# Fitting a nanobody to an archaeal ArsR family regulator

Let's begin with a phenylalanine. It sits on a helix near the start of our target, an ArsR family transcriptional regulator from Archaea, and offers its ring to a binder amid leucines and a scattering of charged side chains.

Here is the target: MRDLVSTFGRSPRVLVLDFLLNNSTIDYCKSDIAARTGISRATLELFWNELIKTNIITRTRKIGRAEMYKLNKELPLVQKLMKLTNKKGDKK

And here is our starting binder, a nanobody of 120 residues: QVQLQESGGGLVQPGGSLRLSCAASGLSISNSLMSWYRQAPGKERELVATTNGSGSSTQYADSVKGRFTISRDNAKNTVSLQMNSLKPEDTAVYYCNLLKLTRPGLQEYWGQGTQVTVSS

Predicted structure:
Amino acid sequence: MRDLVSTFGRSPRVLVLDFLLNNSTIDYCKSDIAARTGISRATLELFWNELIKTNIITRTRKIGRAEMYKLNKELPLVQKLMKLTNKKGDKK
Amino acid sequence: QVQLQESGGGLVQPGGSLRLSCAASGLSISNSLMSWYRQAPGKERELVATTNGSGSSTQYADSVKGRFTISRDNAKNTVSLQMNSLKPEDTAVYYCNLLKLTRPGLQEYWGQGTQVTVSS
Repeated sequence: MRDLVSTFGRSPRVLVLDFLLNNSTIDYCKSDIAARTGISRATLELFWNELIKTNIITRTRKIGRAEMYKLNKELPLVQKLMKLTNKKGDKK
Repeated sequence: QVQLQESGGGLVQPGGSLRLSCAASGLSISNSLMSWYRQAPGKERELVATTNGSGSSTQYADSVKGRFTISRDNAKNTVSLQMNSLKPEDTAVYYCNLLKLTRPGLQEYWGQGTQVTVSS
């Protein structure tokens, strides 16, 4: 389990990134990400487009009206972050 | 303007010690992931050591465990690498790396490198 809070401090951005790093194999809609991280939808909206523009998350599919997103494991900085914060073996 | 400046490299005999230092300016290293990497001629750059924002967690490459110690001083805005029991295979350019989550997202900064040469 990764703990990005001890690395980057506690903030909504860090909580979302921490969640996505520890749940990187499935996608989530925006509402699920807010619910699972314990932040409000209003708070998530403040930086949501930044996550998309910086390519940290990617859109995977659409289910009804919901757009699904997951961590972009192809981004070199994301790969580096996963390696540097993962104390136990790689995820497969 | 963010800068990382490494110092403390040099020529040392096998079994000797060096202490590398990395001073950051233009950005606080608090709440950042600080790392040392190294690159020997003809080889890929490899992670040597890393420390989280508080210094409470560290990781080391297997090849340096027990010999190298990373430490950080957030008040002085520096990170250090104490290198003991140096071997010829430790010869490389050593780079300081800073990874921080800022307003535009995840940001990475590199120093220019300092040469460490371990030779008889």

Every structure and binding outcome we discuss is a computed prediction, and none is measured. We number straight along each chain, without an antibody numbering scheme, which makes that phenylalanine Phe8.

At the outset, the binder's CDR1 and CDR2 loops meet target Ser6, Thr7, Phe8 and Leu84. Its CDR3 reaches from Phe8, Arg13, Val14 and Leu17 across to Leu77, Lys80 and Leu81. Each design is made from the running best and compared with it, and every mutation is in the binder.

## Thr102→Ser

We make a change in CDR3, Thr102→Ser, and the predicted outcome for binding is a decline. Threonine has no steady target contact, and serine only grazes target Arg13. Elsewhere, binder Leu106 gains Phe8, but binder Gln59, Leu101 and Glu108 lose their respective contacts with Leu84, Arg13 and Leu77. Perhaps the branched threonine helps shape the loop. We keep it.

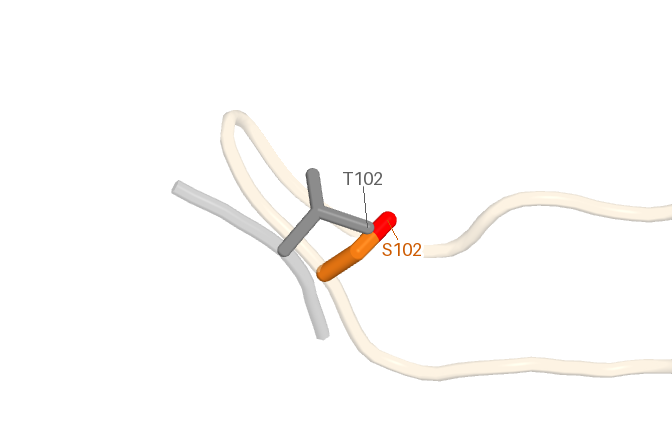
Thr102→Ser, with the old side chain gray and the new one orange; target residues are blue in close-ups, though none is near enough to appear here. Only one of the repeated predictions is pictured each time, with dashes for its possible hydrogen bonds; the discussion ignores those that don't recur across predictions.

## Leu101→Met

The computed consequence of Leu101→Met is roughly preserved binding. This CDR3 leucine rests against target Phe8, Arg13, Val14 and Leu17. Methionine holds only Arg13 and Val14, while binder Leu33, Leu99 and Leu106 pick up Phe8, which may compensate. The starting design remains the running best.

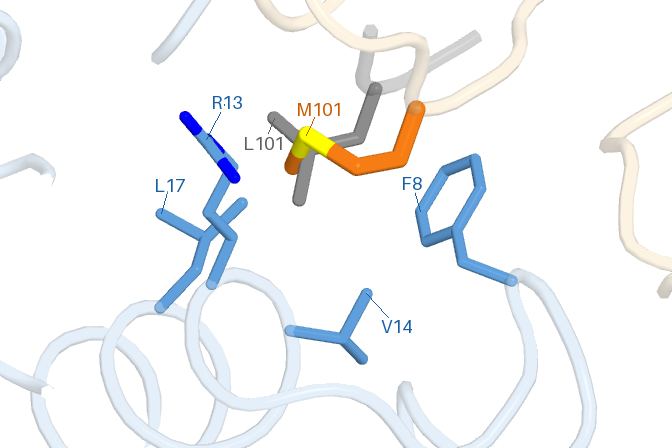
Leu101→Met beside target Phe8, Arg13, Val14 and Leu17.

## Leu33→Ile and Ser57→Tyr

The mutant with Leu33→Ile and Ser57→Tyr is expected to bind more avidly than the running best. In CDR1, isoleucine retains leucine's contacts with target Thr7 and Leu84 and adds Phe8. In CDR2, where serine has no steady partner, tyrosine lies against target Lys87 and hydrogen-bonds to the Asn86 backbone. Binder Gly53 loses its backbone bond to Ser6. This design alone cannot divide the credit, and both mutations go forward.

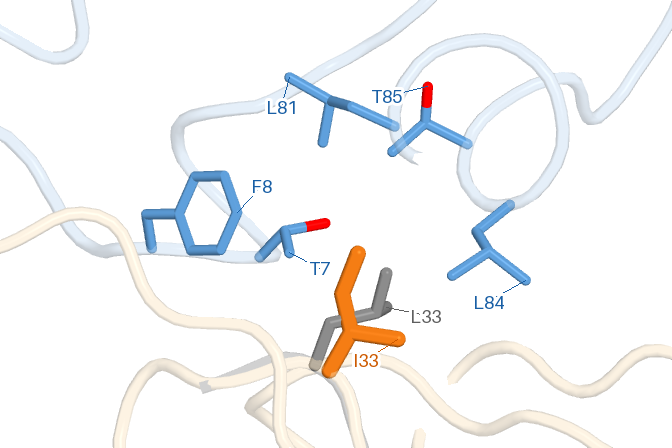
Leu33→Ile among target Thr7, Phe8, Leu81, Leu84 and Thr85.

## Arg103→Glu

Now we reverse a charge in CDR3 with Arg103→Glu, and the result is a decline in modelled binding. The binder's arginine lies against target Arg13, so you might expect that removing the repulsion would help. Yet glutamate only brushes Arg13 and target Glu50, itself negative. Arginine's packing may be worth more than its charge costs, and it stays.

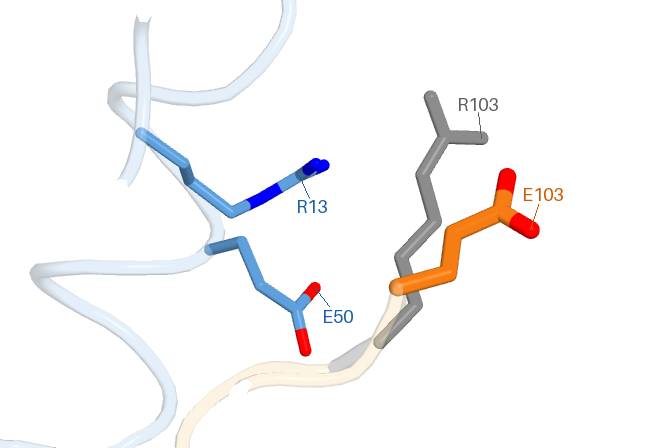
Arg103→Glu with target Arg13 and Glu50.

## Glu108→Trp

Glu108→Trp brings greatly weakened binding in the prediction. This CDR3 glutamate touches target Leu77 and forms a salt bridge with Lys80. With tryptophan, the binder cannot be placed reliably, so we have no new contacts to read. Lost charge pairing and added bulk are both plausible causes. We keep glutamate.

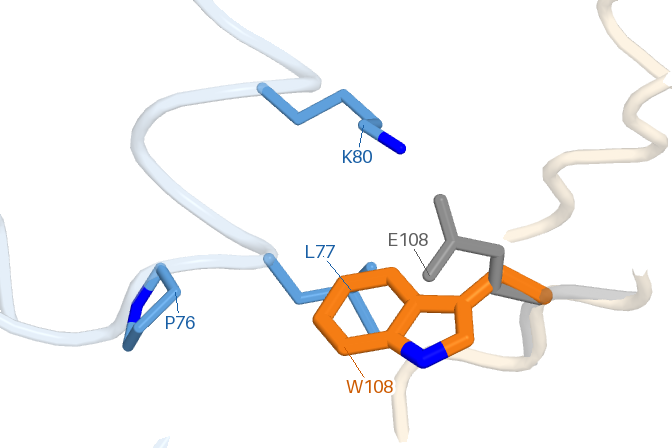
Glu108→Trp, laid onto the earlier design's pose, near target Pro76, Leu77 and Lys80.

## Gly53→Leu and Glu108→Gln

The design carrying Gly53→Leu and Glu108→Gln is predicted to bind far less avidly than the running best. Beforehand, the CDR2 glycine skims target Ser6 and Thr7, and the glutamate pairs with Lys80. Afterward, there is no trustworthy arrangement of the complex. Leucine may crowd the loop, and neutral glutamine cannot form a salt bridge, but we can't separate these effects. Neither is kept.

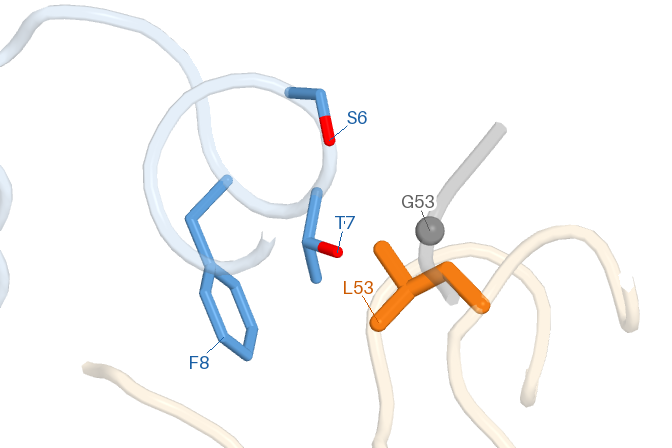
Gly53→Leu next to target Ser6, Thr7 and Phe8.

## Leu101→Val

We shorten a CDR3 side chain with Leu101→Val, and the predicted outcome is an improvement. Valine still meets target Phe8, Arg13 and Val14, although in this model it gives up Leu17, and binder Asn52 slips off Thr7. Those losses don't explain a gain. A compact, branched residue may simply settle more easily here. Valine joins the running best.

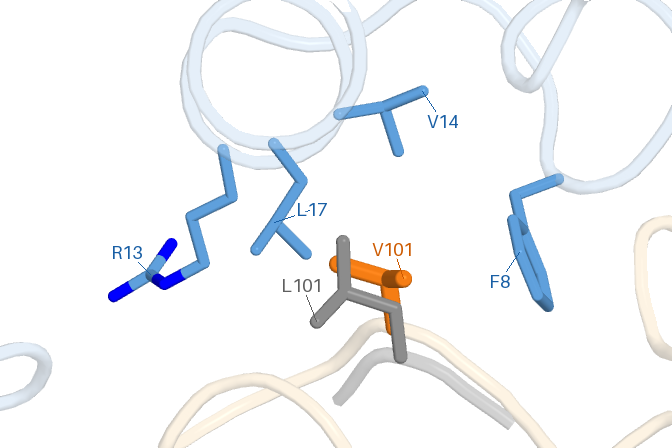
Leu101→Val with target Phe8, Arg13, Val14 and Leu17.

## Asn31→Tyr

The consequence of Asn31→Tyr, in CDR1, is essentially unchanged predicted binding. Both side chains lean on target Phe8 and Gly9, so the ring finds no new partner. In CDR3, Arg103 gains a backbone hydrogen bond to target Arg13, while Pro104 loses touch with Glu50. We stay with asparagine.

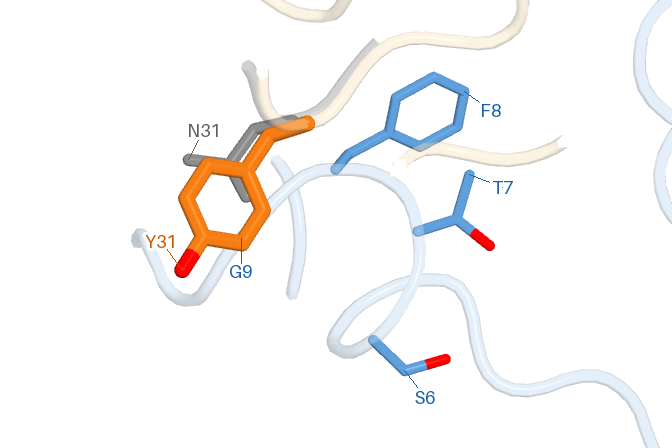
Asn31→Tyr alongside target Ser6, Thr7, Phe8 and Gly9.

## Leu106→Met

The Leu106→Met mutant is expected to hold the target far more weakly than the running best. This CDR3 leucine nestles against target Leu77 and Leu81, and with methionine the binder's placement becomes uncertain. The swap looks mild, but it trades a branched side chain for a more flexible, unbranched one, so this patch may care about shape as well as hydrophobicity. Leucine stays.

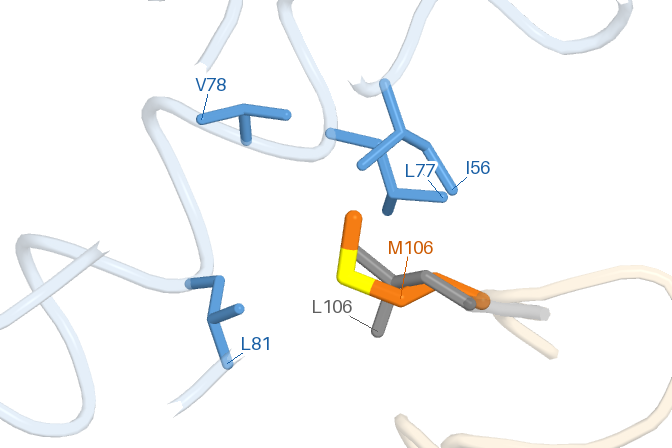
Leu106→Met among target Ile56, Leu77, Val78 and Leu81.

## Asn31→Asp and Val101→Leu

Two changes come together, Asn31→Asp and Val101→Leu, and computed binding declines. Aspartate keeps target Phe8 but loses Gly9. Leucine regains Leu17, and binder Asn52 and Ser54 form hydrogen bonds with Ser6. Notice that added contacts need not mean a better design. The result fits the earlier preference for valine, though the new charge could also contribute. We take neither.

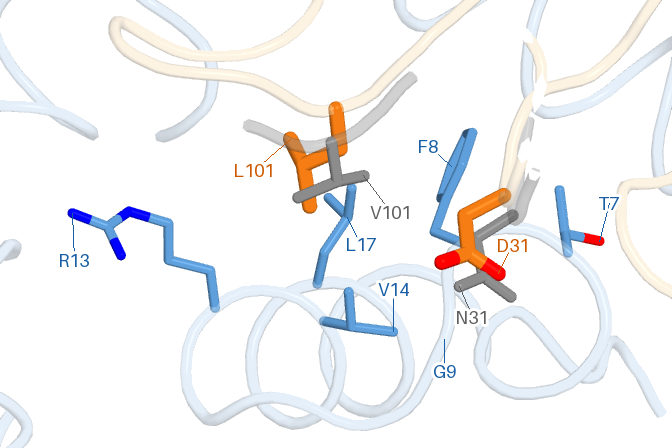
Val101→Leu and Asn31→Asp with target Thr7, Phe8, Gly9, Arg13, Val14 and Leu17.

## Gly53→Thr and Arg103→Tyr

The predicted effect of Gly53→Thr with Arg103→Tyr is severely weakened binding. In the running best, the glycine just reaches target Thr7 and the arginine lies along Arg13. The mutant gives no dependable structure to compare. Glycine may allow a backbone shape that threonine resists, or tyrosine may sit poorly by Arg13. Both mutations are dropped.

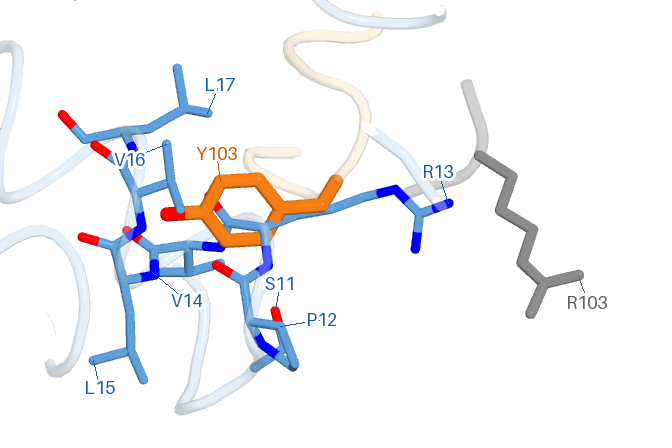
Arg103→Tyr, overlaid on the earlier design's pose, with target Ser11 through Leu17.

## Ile33→Leu

The Ile33→Leu revertant is modelled to bind less avidly than the running best. Either isomer touches target Thr7, Phe8 and Leu84 here. Elsewhere, binder Asn52 regains Thr7, and target Glu50 trades contact with binder Pro104 for a salt bridge with Arg103. These contacts offer no clear explanation, but the design does isolate position 33: isoleucine matters, possibly because its branching fits better. We retain it.

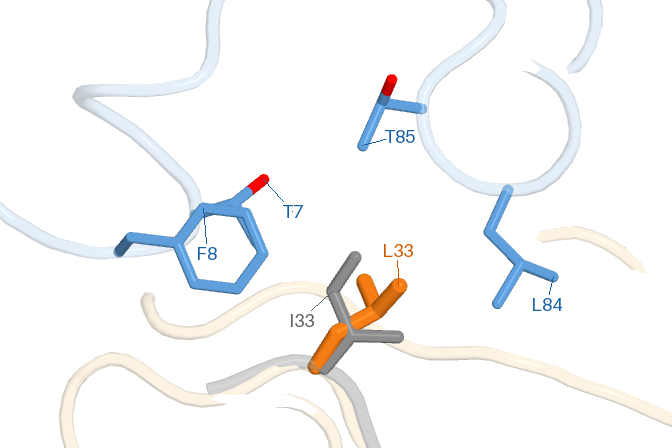
Ile33→Leu beside target Thr7, Phe8, Leu84 and Thr85.

## Asn52→Arg

We turn to CDR2 for Asn52→Arg, and the outcome is an improvement in predicted binding. Asparagine makes only glancing contact with target Thr7. Arginine lies against Thr7 and Thr85, hydrogen-bonding to Thr7 and the Leu84 backbone, while binder Pro104 loses Glu50. Arginine's length and hydrogen-bond donors probably help by spanning two stretches of the target that are far apart in sequence. This becomes the running best.

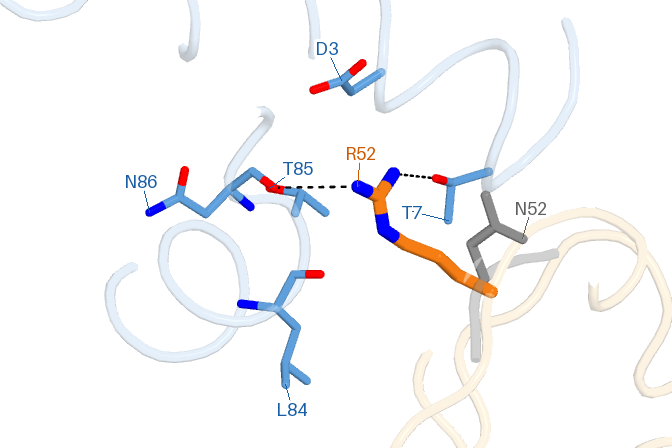
Asn52→Arg with target Asp3, Thr7, Leu84, Thr85 and Asn86.

## Asn31→Trp and Val101→Trp

The computed consequence of Asn31→Trp with Val101→Trp is much weaker binding. Trp31 adds target Ser6 and Gly9 to the Phe8 contact. Val101, which now reaches Leu17 as well as Phe8, Arg13 and Val14, gives way to a ring that loses Val14 and extends to Leu51 and Ile56. That ring may be too large to seat well, although either tryptophan could be responsible. Neither goes forward.

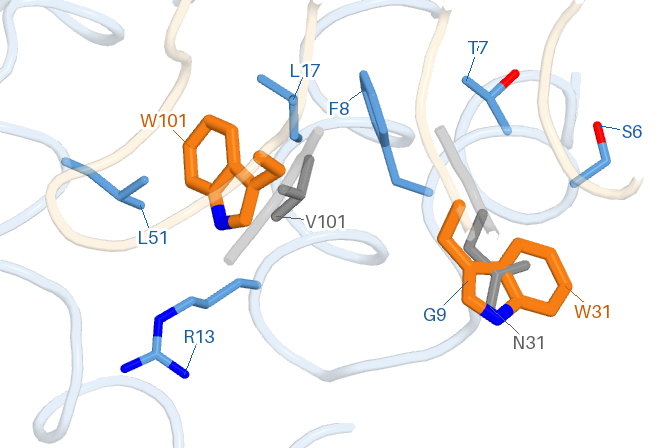
Val101→Trp and Asn31→Trp amid target residues including Ser6, Phe8, Gly9, Arg13, Leu17 and Leu51.

## Pro104→Ile and Gly105→Leu

With Pro104→Ile and Gly105→Leu in CDR3, the binder is expected to bind more avidly than the running best. Position 104 remains peripheral, exchanging faint contact with target Arg13 and Glu50 for faint contact with Thr54. Glycine offers a backbone hydrogen bond to Glu50, whereas leucine settles against Arg13, Glu50, Leu51 and Ile56. Binder Val101 lets go of Arg13. Covering that partly hydrophobic patch is a likely benefit, but removing proline could also reshape the loop. We carry both forward.

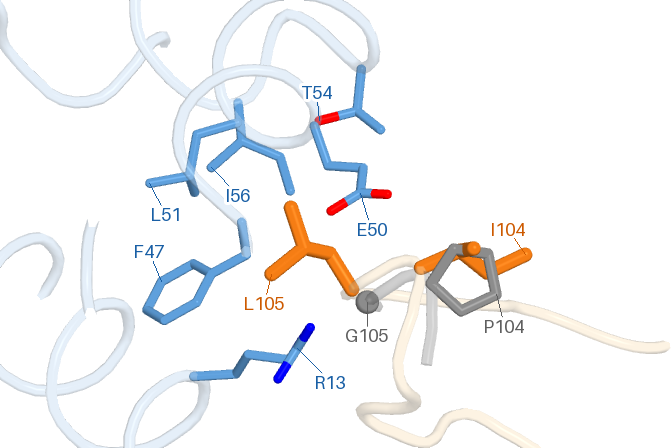
Gly105→Leu and Pro104→Ile with target Arg13, Phe47, Glu50, Leu51, Thr54 and Ile56.

## Tyr57→Ser

We undo an earlier mutation with Tyr57→Ser, and the predicted outcome is no real change. Tyrosine at this stage rests on target Lys91. Serine instead hydrogen-bonds to Asp90, and binder Gln59 gains bonds to Asp90 and the Asn86 backbone. The ring seems dispensable here, perhaps because polar contacts replace it. With nothing gained, the running best keeps tyrosine.

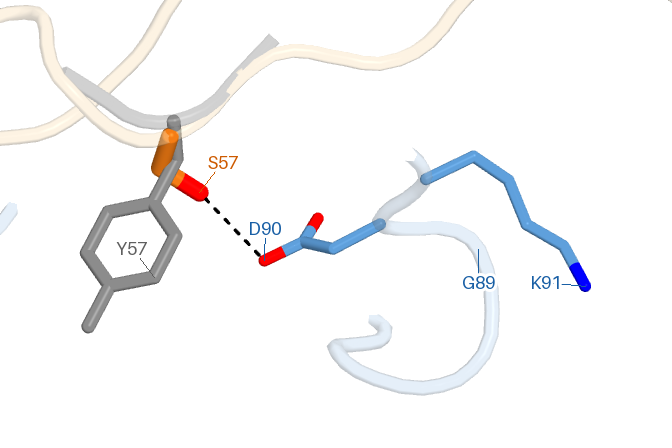
Tyr57→Ser near target Gly89, Asp90 and Lys91.

## Arg52→Leu and Glu108→Gly

Combining Arg52→Leu with Glu108→Gly sharply weakens predicted binding. In the running best, the arginine bonds to the backbone of target Leu84 and Asn86, and the glutamate pairs with Lys80. Neither replacement can make those side-chain interactions, and the complex can no longer be modelled with confidence. Either loss, or both, could be the cause, and we discard the pair.

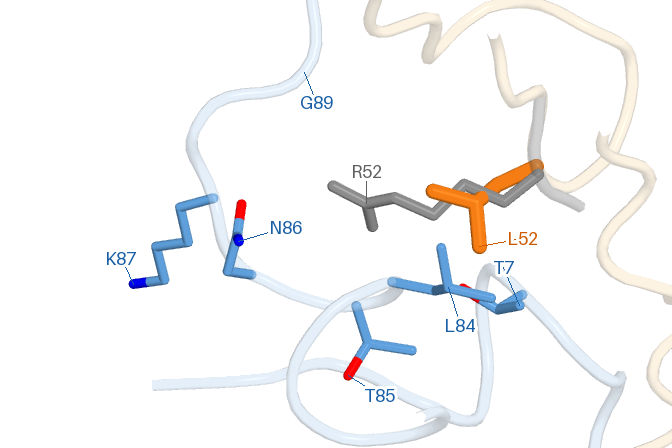
Arg52→Leu, placed on the earlier design's pose, with target Thr7, Leu84, Thr85, Asn86, Lys87 and Gly89.

## What this target wants from a binder

The best design overall carries Leu33→Ile, Asn52→Arg, Ser57→Tyr, Leu101→Val, Pro104→Ile and Gly105→Leu. It is predicted to bind far better than the start, with a confidently modelled interface.

Here is its sequence: QVQLQESGGGLVQPGGSLRLSCAASGLSISNSIMSWYRQAPGKERELVATTRGSGSYTQYADSVKGRFTISRDNAKNTVSLQMNSLKPEDTAVYYCNLLKVTRILLQEYWGQGTQVTVSS

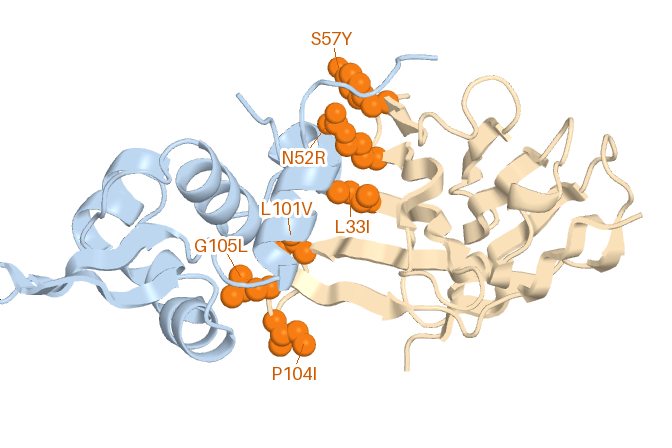
The whole final complex, with the target pale blue, the binder pale orange and the side chains that differ from the start as orange spheres.

So what do the predictions favor? Around target Phe8, they favor compact, branched hydrophobic residues: isoleucine at binder position 33 and valine at 101. At 52 they favor arginine, a long hydrogen-bond donor that links target Thr7 to the backbone around Leu84. In CDR3 they favor Ile104 and Leu105 as a pair, with the leucine covering target Leu51 and Ile56. They also favor keeping binder Leu106 against target Leu77 and Leu81, Glu108 opposite Lys80, and Thr102 and Arg103 as they are. Binder positions 31 and 57 look more forgiving, accepting asparagine or tyrosine at the first and serine or tyrosine at the second.

The predictions argue against methionine at 106, tryptophan at 108, and glutamate at 103, however inviting target Arg13 makes it look. More tentatively, since these changes come only in pairs, they argue against replacing Gly53, neutralizing Glu108, or putting a bulky ring at 101.